Computed Effects of Mutations in a Nanobody Directed at a Bacillota DUF7668 Domain

The target was a DUF7668 domain-containing protein from Bacillota; the chain studied may be one domain of a larger protein. The binder was a nanobody, a single antibody domain that contacts its target mainly through three variable loops, CDR1, CDR2 and CDR3. Both chains are numbered sequentially from their first residue.

Target sequence: MNIEQQIKNGVKEIVELLVKEEYRKLEEMNKIGVLTASELSEAILQYGEKLTLPPNQFFDEMDIFKLDNSQKYSEEYSIDFELWSNNRKSDLTLSCEATVNEKNEVNVTIYSVHVL

Starting nanobody sequence: QVQLVESGGGLVQAGGSLRLACIASGRVFRVNAMAWFRQAPGKEREFVAAISWGSGTTYYGESVKGRFTISRDNAKNTVYLQMNRLKPEDTAVYFCAALLLVSKDYDDPSAYHFWGQGTQVTVSS

Predicted complex (target, then binder):
């Protein structure tokens, strides 16, 4: 599986868990970065809308940006993905980071959840 | 990792002006908001100003409203604080901070995830 497809699969897994409100599971899987399950849960609750899954084809359309300053590590990427609520696009953006190790294995973590 | 670096602090006479800058080093910064806080000796950290990254909406603490202006330069990943009509009570260490999650608590330092080291501002009478 190439790096891009691994990134897309990693983001899809994160989005599925966010929709299921399984924040502790994200934390246990080391997918939550510097955030905590409690912070993420509280932020989404305060937002006030229930997250829903996008149509599957939307996972093929995410914005992936390679970061130039990561020559010391194999590769690093930034990802922006529009979250959905009430079965339509929301104004929330999920931003993720992806790192590639020496074995070409991708790790995707949440960086931020923010309003555009 | 994202690092926040403040600059522009120093010594200034009352009534003077300073412009602080906060630069996010290392990468494009994806945040909900950026803010300035300050801490005077013996006091708790005080909210100064915040800017929503997406909309550019600004928020100010009561003690600085009308005198300070927060702004951003998206191309440079930089946030500025223009401080005018400075008073001795503005003397403090000024910190830049980043809010990663959607929140309405722009003035609560516990909501912020990344912090700079701070820059000293001293206003003499």
């Amino acid at each position: 599986m190439n790096i891009e497809q691994q990134i897309k699969n990693g983001v899809k897994e994160i989005v599925e868990l966010l929709v299921k409100e399984e924040y502790r599971k994200l934390e246990e899987m080391n997918k939550i970065g510097v955030l905590t399950a409690s912070e993420l849960s509280e932020a989404i609750l305060q937002y006030g809308e229930k997250l829903t899954l996008p149509p599957n084809q939307f996972f093929d359309e995410m914005d992936i940006f390679k970061l130039d300053n990561s020559q010391k590590y194999s590769e690093e990427y930034s990802i922006d993905f529009e979250l959905w609520s009430n079965n339509r696009k929301s104004d929330l953006t999920l931003s993720c980071e992806a790192t590639v190790n020496e074995k070409n294995e991708v790790n995707v973590t949440i960086y931020s959840v923010h309003v555009l | 990792q994202v690092q926040l670096v403040e600059s522009g602090g120093g010594l200034v006479q009352a009534g003077g002006s300073l412009r602080l800058a906060c630069i996010a080093s290392g990468r494009v910064f994806r945040v909900n908001a950026m803010a300035w806080f300050r801490q005077a000796p013996g006091k708790e950290r005080e909210f100064v100003a915040a800017i929503s990254w997406g909309s550019g909406t600004t928020y100010y603490g009561e003690s600085v409203k009308g005198r300070f202006t927060i702004s951003r330069d998206n191309a440079k990943n930089t946030v500025y604080l223009q401080m005018n009509r400075l008073k001795p009570e503005d003397t403090a260490v000024y910190f830049c901070a980043a809010l990663l999650l959607v929140s309405k608590d722009y003035d609560d330092p516990s909501a912020y995830h990344f912090w700079g080291q701070g820059t000293q501002v001293t206003v003499s009478s």

All structures and binding outcomes reported here were computed; none was measured.

The site combined a helix with neighboring strands and the strand-to-tail segment at the target's C-terminus. It offered greasy patches, acidic side chains and exposed backbone. In the starting model, CDR3 supplied the greasy core: binder Leu100, Leu101 and Val102 lay against target residues including Leu35, Leu40, Ala43 and Val113, while binder His113 hydrogen-bonded to target Glu39. In CDR1, binder Arg27 and Arg30 formed salt bridges with target Glu97 and Asp80, and binder Asn32 packed against target His114 and hydrogen-bonded to the backbone of target Val115. Each variant below was compared with the working design, meaning the best design up to that point.

1. The first variant carried two CDR3 mutations, Leu100 to Tyr and His113 to Met. One would have expected it, compared with the working design, to bind the target much more weakly, so the starting design was retained. Leu100 had packed on target Leu35, Tyr111 and Ser112 and shared a backbone hydrogen bond with target Val113; His113 had packed on Leu35 and hydrogen-bonded to Glu39. The variant gave no reliable model of binding, so its new contacts could not be read. Loss of the polar link to Glu39 may have contributed, since methionine is a poor substitute for histidine there, but the two effects were not separated.

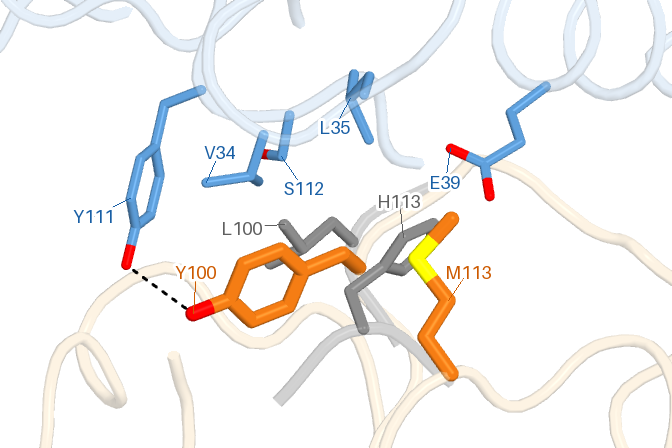
Close-up of Leu100 to Tyr and His113 to Met near target Val34, Leu35, Glu39, Tyr111 and Ser112, with old side chains in gray, new ones in orange and target residues in blue. Only one of the repeated predictions is pictured each time, with dashes for its possible hydrogen bonds; the text counts only contacts that most of the models share.

2. The next variant combined three mutations in and beside CDR1: Phe29 to His, Arg30 to Gly and Met34 to Leu. With these in place, the binder appeared, by prediction, to underperform the working design, and they were not carried forward. Arg30 had packed on target Asp80, Ser95 and Tyr111 and formed a salt bridge with Asp80. Gly30 kept only its backbone hydrogen bond to target Ser112. His29 gained packing and a hydrogen bond at Asp80, whereas residue 34 touched nothing steadily before or after. The new histidine contact possibly did not repay the lost arginine contacts, though the trio could not be untangled.

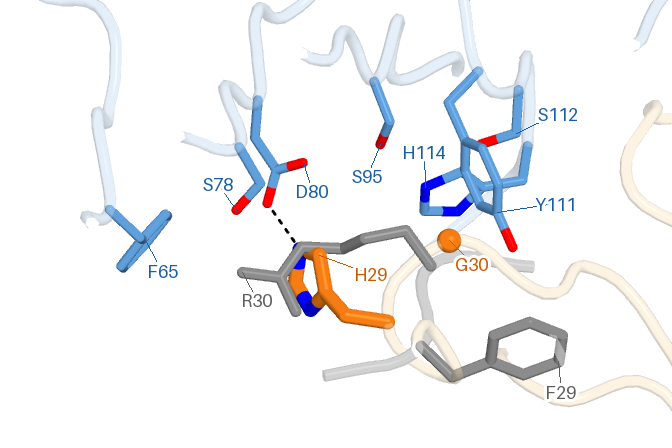
Close-up of Arg30 to Gly and Phe29 to His near target Phe65, Ser78, Asp80, Ser95, Tyr111, Ser112 and His114.

3. Phe29 to His was then paired with Ser55 to Arg in CDR2 and Ala111 to Lys in CDR3. Against the target, this variant was predicted to perform better than the working design, and it became the new one. Ser55 had made only marginal contact with target Leu116; Arg55 formed a salt bridge with target Asp91. Lys111, replacing an alanine without steady contacts, formed another with target Glu42. His29 made no steady contact in this model. The two new pairings of opposite charge plausibly helped, even though binder Asp105 now sat near Glu42, a like charge. No single mutation could be credited.

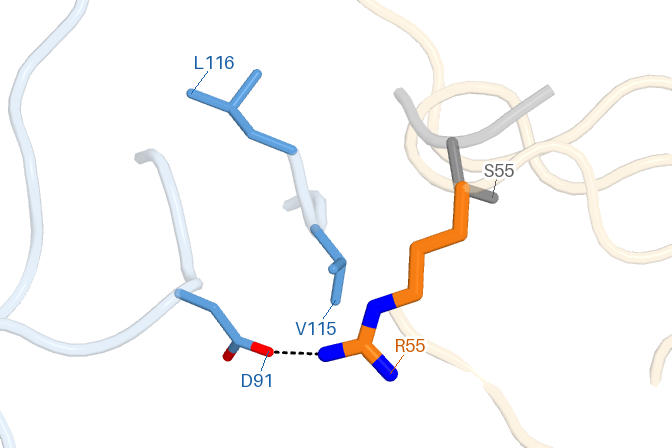
Close-up of Ser55 to Arg near target Asp91, Val115 and Leu116.

4. Arg30 to Gly returned, this time with Gly54 to Tyr in CDR2. Once this variant was considered, binding to the target was expected to increase relative to the working design, and both mutations were kept. Arg30 lost its packing and salt bridge at target Asp80, but the backbone of Gly30 hydrogen-bonded to both Ser112 and His114 of the target. Tyr54 packed on target His114 and Leu116, where Gly54 had offered little. Nearby, binder His29 now packed on and hydrogen-bonded to Asp80, and Arg27 hydrogen-bonded to target Ser78. The larger aromatic surface at position 54 may have helped offset the lost arginine contacts, but the pair was not separated here.

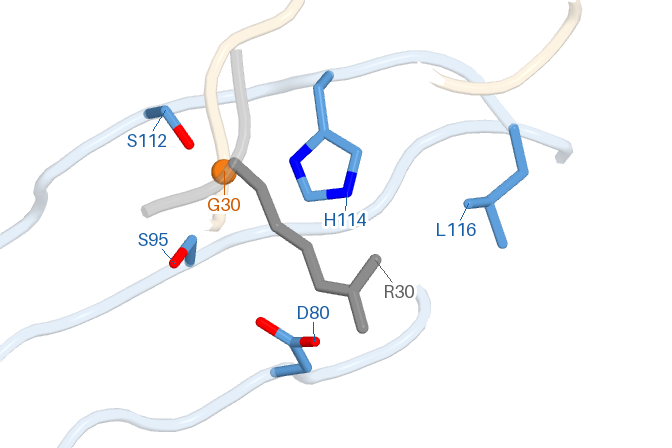
Close-up of Arg30 to Gly near target Asp80, Ser95, Ser112, His114 and Leu116.

5. Three mutations followed: Arg27 to Leu in CDR1, with Tyr54 to Arg and Arg55 to Ser in CDR2. The variant's predicted grip on the target was far looser than before, and the working design stood. Leu27 still packed on target Glu97 and Tyr111 and added Leu67, but it lost Arg27's salt bridge with Glu97 and its side-chain hydrogen bonds. Arg54 kept packing on Leu116 but not His114. Ser55 lost the salt bridge with Asp91 and all steady contact with Leu116. The removal of two charge pairings is a reasonable partial explanation, with no way to apportion the damage.

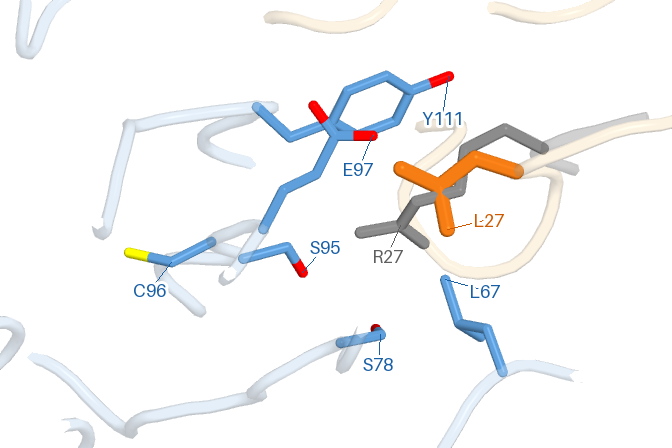
Close-up of Arg27 to Leu near target Leu67, Ser78, Ser95, Cys96, Glu97 and Tyr111.

6. A single CDR3 mutation, Val102 to Tyr, was examined next. One would have expected this variant, compared with the working design, to bind the target about as tightly; valine was retained. Val102 had packed on target Ala43, Leu92 and Val115. Tyr102 kept Leu92 and Val115, gave up Ala43 and reached Gln46 and Tyr47 instead, while the backbone hydrogen bonding with Val113 persisted. The exchange of one packing surface for another fits the nearly level prediction.

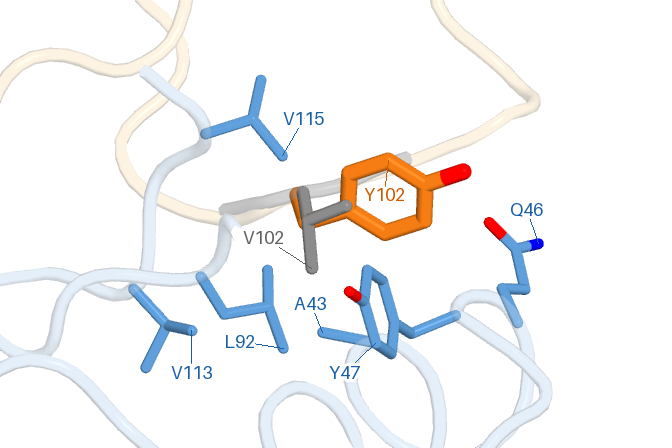
Close-up of Val102 to Tyr near target Ala43, Gln46, Tyr47, Leu92, Val113 and Val115.

7. Tyr54 to Ser tested the CDR2 aromatic alone. With the mutation in place, the binder appeared, by prediction, to underperform the working design, so Tyr54 stayed. Ser54 still packed on target Leu116 but no longer reached His114, and the backbone hydrogen bond from binder Gly30 to His114 also disappeared. Serine's smaller, nonaromatic side chain probably covered this edge less well.

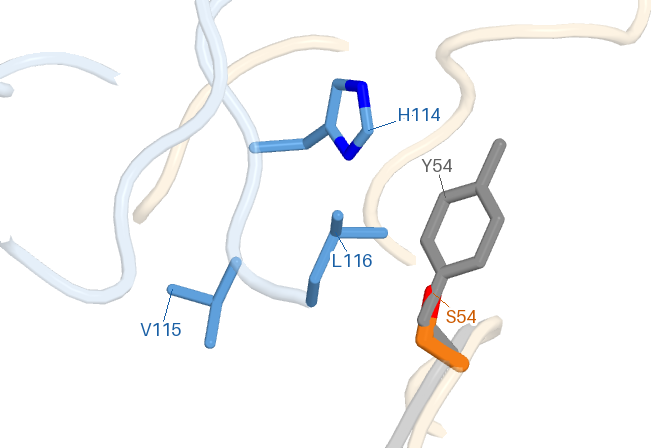
Close-up of Tyr54 to Ser near target His114, Val115 and Leu116.

8. Another single CDR2 mutation changed Ser52 to Asn. Against the target, the variant was predicted to perform better than the working design, and Asn52 was carried forward. Ser52 had made no steady contact, whereas Asn52 packed on target Val115. Binder Arg55 also began packing on Val115 while keeping its salt bridge with Asp91. Asparagine's greater reach likely helped fill this part of the interface.

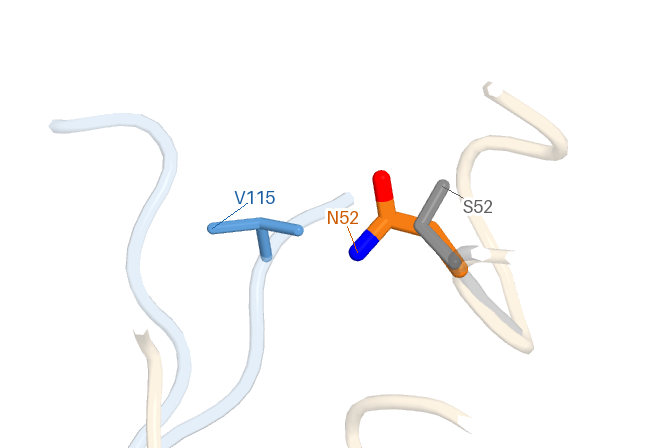
Close-up of Ser52 to Asn near target Val115.

9. Tyr54 to Trp was joined by Asp105 to Tyr in CDR3. Once this variant was considered, binding to the target was expected to decrease relative to the working design, and neither mutation was kept. Trp54 retained packing on both His114 and Leu116, so its direct contacts did not explain the decline. Tyr105 lost Asp105's hydrogen bond to target Gln46. His29's packing on Asp80 and Gly30's backbone hydrogen bond to His114 were lost as well. The missing polar link at Gln46 may have mattered, but tryptophan's own effect remained unresolved.

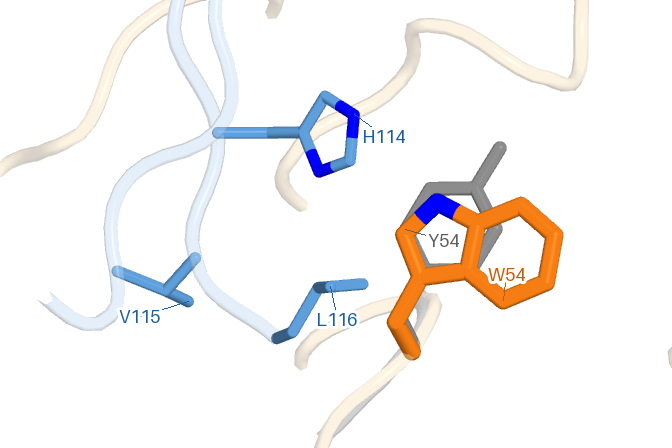
Close-up of Tyr54 to Trp near target His114, Val115 and Leu116.

10. Arg55 to Gly in CDR2 was combined with Leu101 to Phe in CDR3. The variant's predicted grip on the target was far looser than before, leaving the working design unchanged. Gly55 lost the salt bridge with Asp91, the hydrogen bond to the backbone of Leu116 and the packing on Val115. Phe101 preserved all of Leu101's packing and added target Ile110 and Ser112, yet binder His113 lost its hydrogen bond to Glu39 and Leu100 lost its packing on Leu35. Loss of arginine's charge and reach offers a likely partial reason; the phenylalanine could not be judged separately.

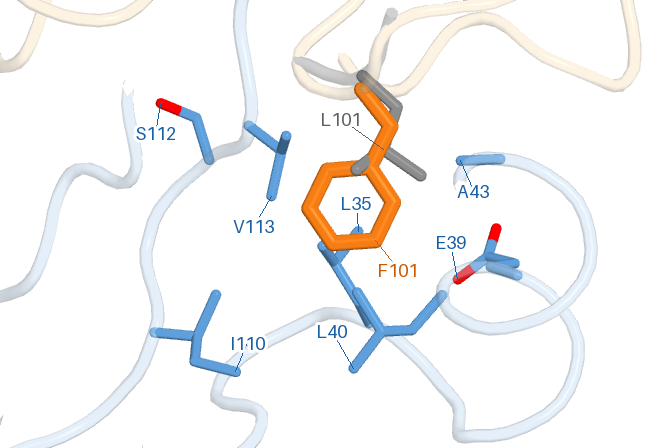
Close-up of Leu101 to Phe near target Leu35, Glu39, Leu40, Ala43, Ile110, Ser112 and Val113.

11. The next pair was Gly30 to His in CDR1 and Arg55 to Ser in CDR2. One would have expected this variant, compared with the working design, to bind the target much more weakly, and it was set aside. His30 gained hydrogen bonds to target Ser78, Asp80 and Ser95, plus packing on Ser95 and Tyr111. However, neighboring His29 lost both its contacts with Asp80, and Ser55 lost Arg55's salt bridge with Asp91. The added contacts at position 30 evidently did not rescue the prediction, perhaps because the charge pairing at position 55 was gone.

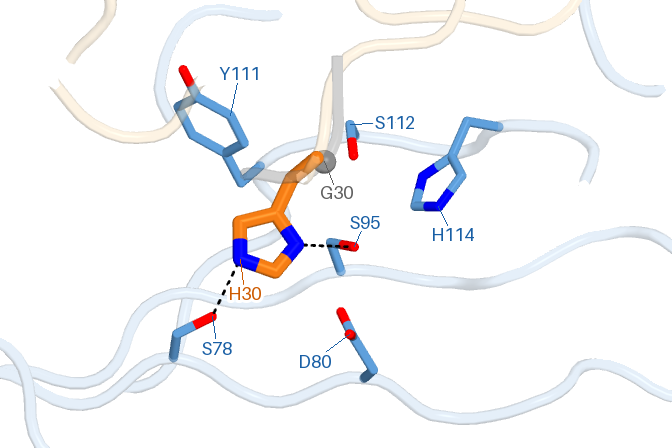
Close-up of Gly30 to His near target Ser78, Asp80, Ser95, Tyr111, Ser112 and His114.

12. Arg27 to Glu in CDR1 was tried with Phe114 to Tyr in CDR3. With both in place, the binder appeared, by prediction, to underperform the working design by a wide margin; both were rejected. Arg27 had formed a salt bridge with target Glu97, hydrogen-bonded to Ser78 and packed on Tyr111. Phe114 had made only slight contact with Tyr111. No dependable bound model emerged for the variant. Placing a negative charge where Arg27 had met Glu97 would be expected to cause repulsion, although the role of Tyr114 was not isolated.

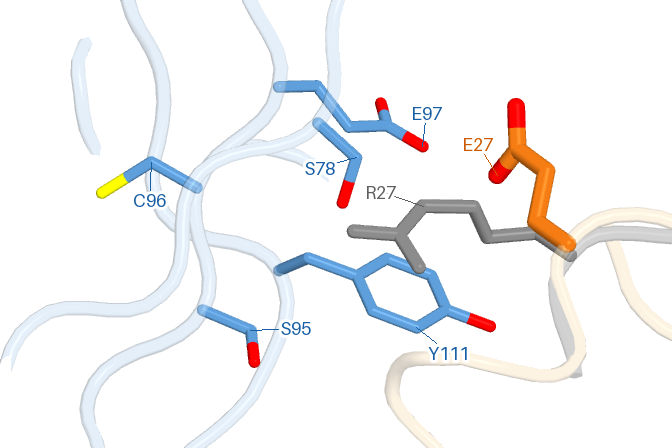
Close-up of Arg27 to Glu, with the variant laid onto the earlier design's pose, near target Ser78, Ser95, Cys96, Glu97 and Tyr111.

13. Asn52 to Pro in CDR2 accompanied Leu100 to Phe in CDR3. Against the target, this variant was predicted to perform far worse than the working design, which was therefore retained. Pro52 lost Asn52's packing on Val115. Phe100 still packed on Tyr111 and Ser112 and kept the backbone pairing with Val113, but lost Leu35. Binder Arg27 gained a salt bridge with target Glu76, while Gly30 lost its backbone hydrogen bond to His114. Poorer packing may have contributed, but these contact changes did not fully account for so large a drop.

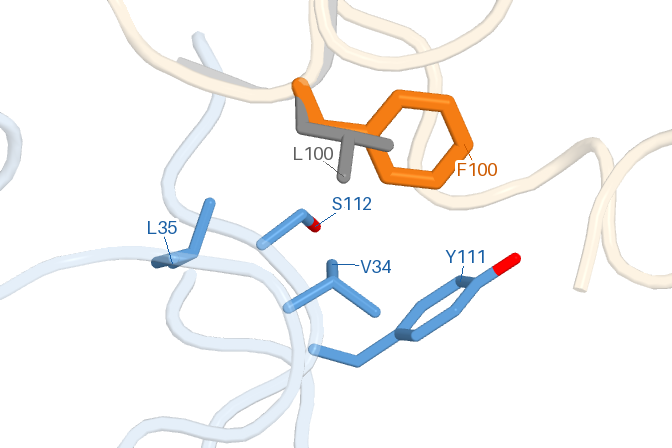
Close-up of Leu100 to Phe near target Val34, Leu35, Tyr111 and Ser112.

14. Asn32 to Tyr was tested alone in CDR1. Once this variant was considered, binding to the target was expected to decrease relative to the working design, and asparagine was kept. Tyr32 still packed on target His114 and added Val115, but lost Asn32's side-chain hydrogen bond to the Val115 backbone. Hydrogen bonds from Gly30 to His114 and from Lys104 to Gln46 also vanished. Extra aromatic packing apparently did not compensate for the lost polar contacts.

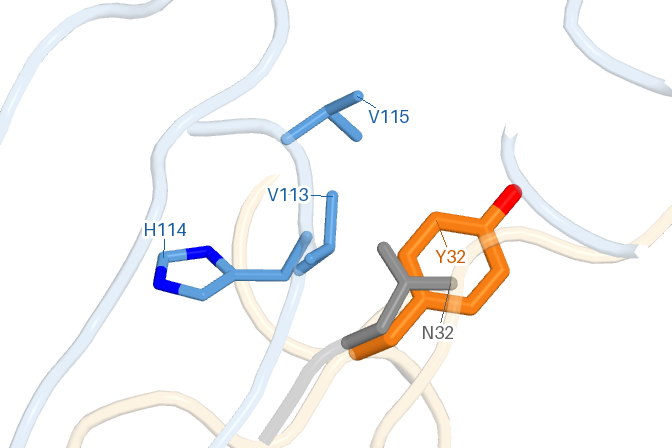
Close-up of Asn32 to Tyr near target Val113, His114 and Val115.

15. His29 to Lys in CDR1 was paired with Arg55 to Phe in CDR2. The variant's predicted grip on the target was far looser than before, and neither mutation was adopted. Lys29 formed a salt bridge with Asp80 in place of histidine's hydrogen bond and packing. Phe55 packed on Val115 but lost the salt bridge with Asp91 and both contacts with Leu116. Tyr54 also stopped packing on His114. An uncharged phenylalanine could not replace arginine's pairing with Asp91, a probable contributor to the decline.

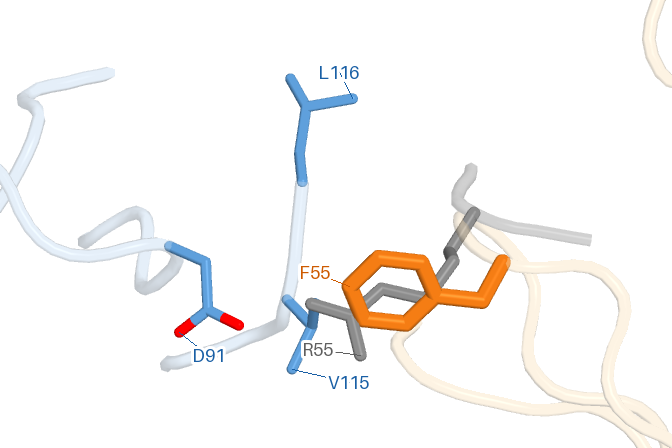
Close-up of Arg55 to Phe near target Asp91, Val115 and Leu116.

The best design overall was the one established by Ser52 to Asn. It also carried Phe29 to His, Arg30 to Gly, Gly54 to Tyr, Ser55 to Arg and Ala111 to Lys, and was predicted to bind far better than the starting nanobody.

Final nanobody sequence: QVQLVESGGGLVQAGGSLRLACIASGRVHGVNAMAWFRQAPGKEREFVAAINWYRGTTYYGESVKGRFTISRDNAKNTVYLQMNRLKPEDTAVYFCAALLLVSKDYDDPSKYHFWGQGTQVTVSS

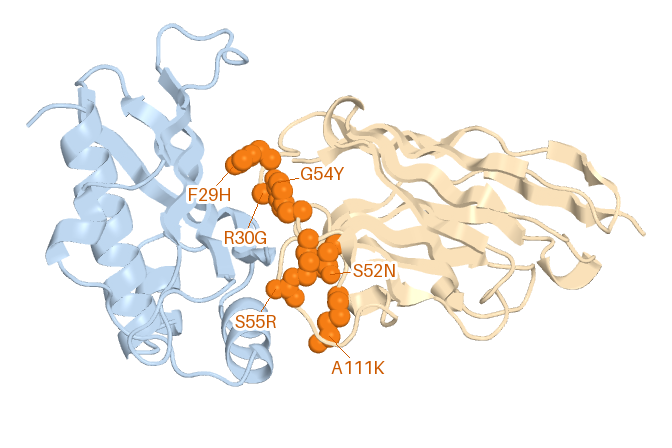
The whole final complex, with the target in pale blue, the binder in pale orange and the side chains that differ from the start shown as orange spheres.

Taken together, the predictions favored a binder with a greasy CDR3 center and well-placed polar or charged contacts around it. Leu100 and Leu101 served the center, although their replacements were tested only in combinations; Val102 tolerated tyrosine. Positive charge was favored at position 27, facing target Glu97, and at position 55, facing Asp91. Every replacement of either arginine accompanied a large predicted loss, but always alongside other mutations. Lys111 offered a plausible further pairing with Glu42.

Along the target's C-terminal segment, the clearest single-mutation evidence favored Asn32 over tyrosine, Tyr54 over serine and Asn52 over serine. Position 30 depended on context: glycine appeared in both weaker and stronger combinations. Histidine at position 29 could engage Asp80, but its separate value was unknown. The predictions advised against acidic side chains facing Glu97, against giving up the arginine opposite Asp91, and against assuming that a larger aromatic or a few added contacts would repay a lost polar interaction.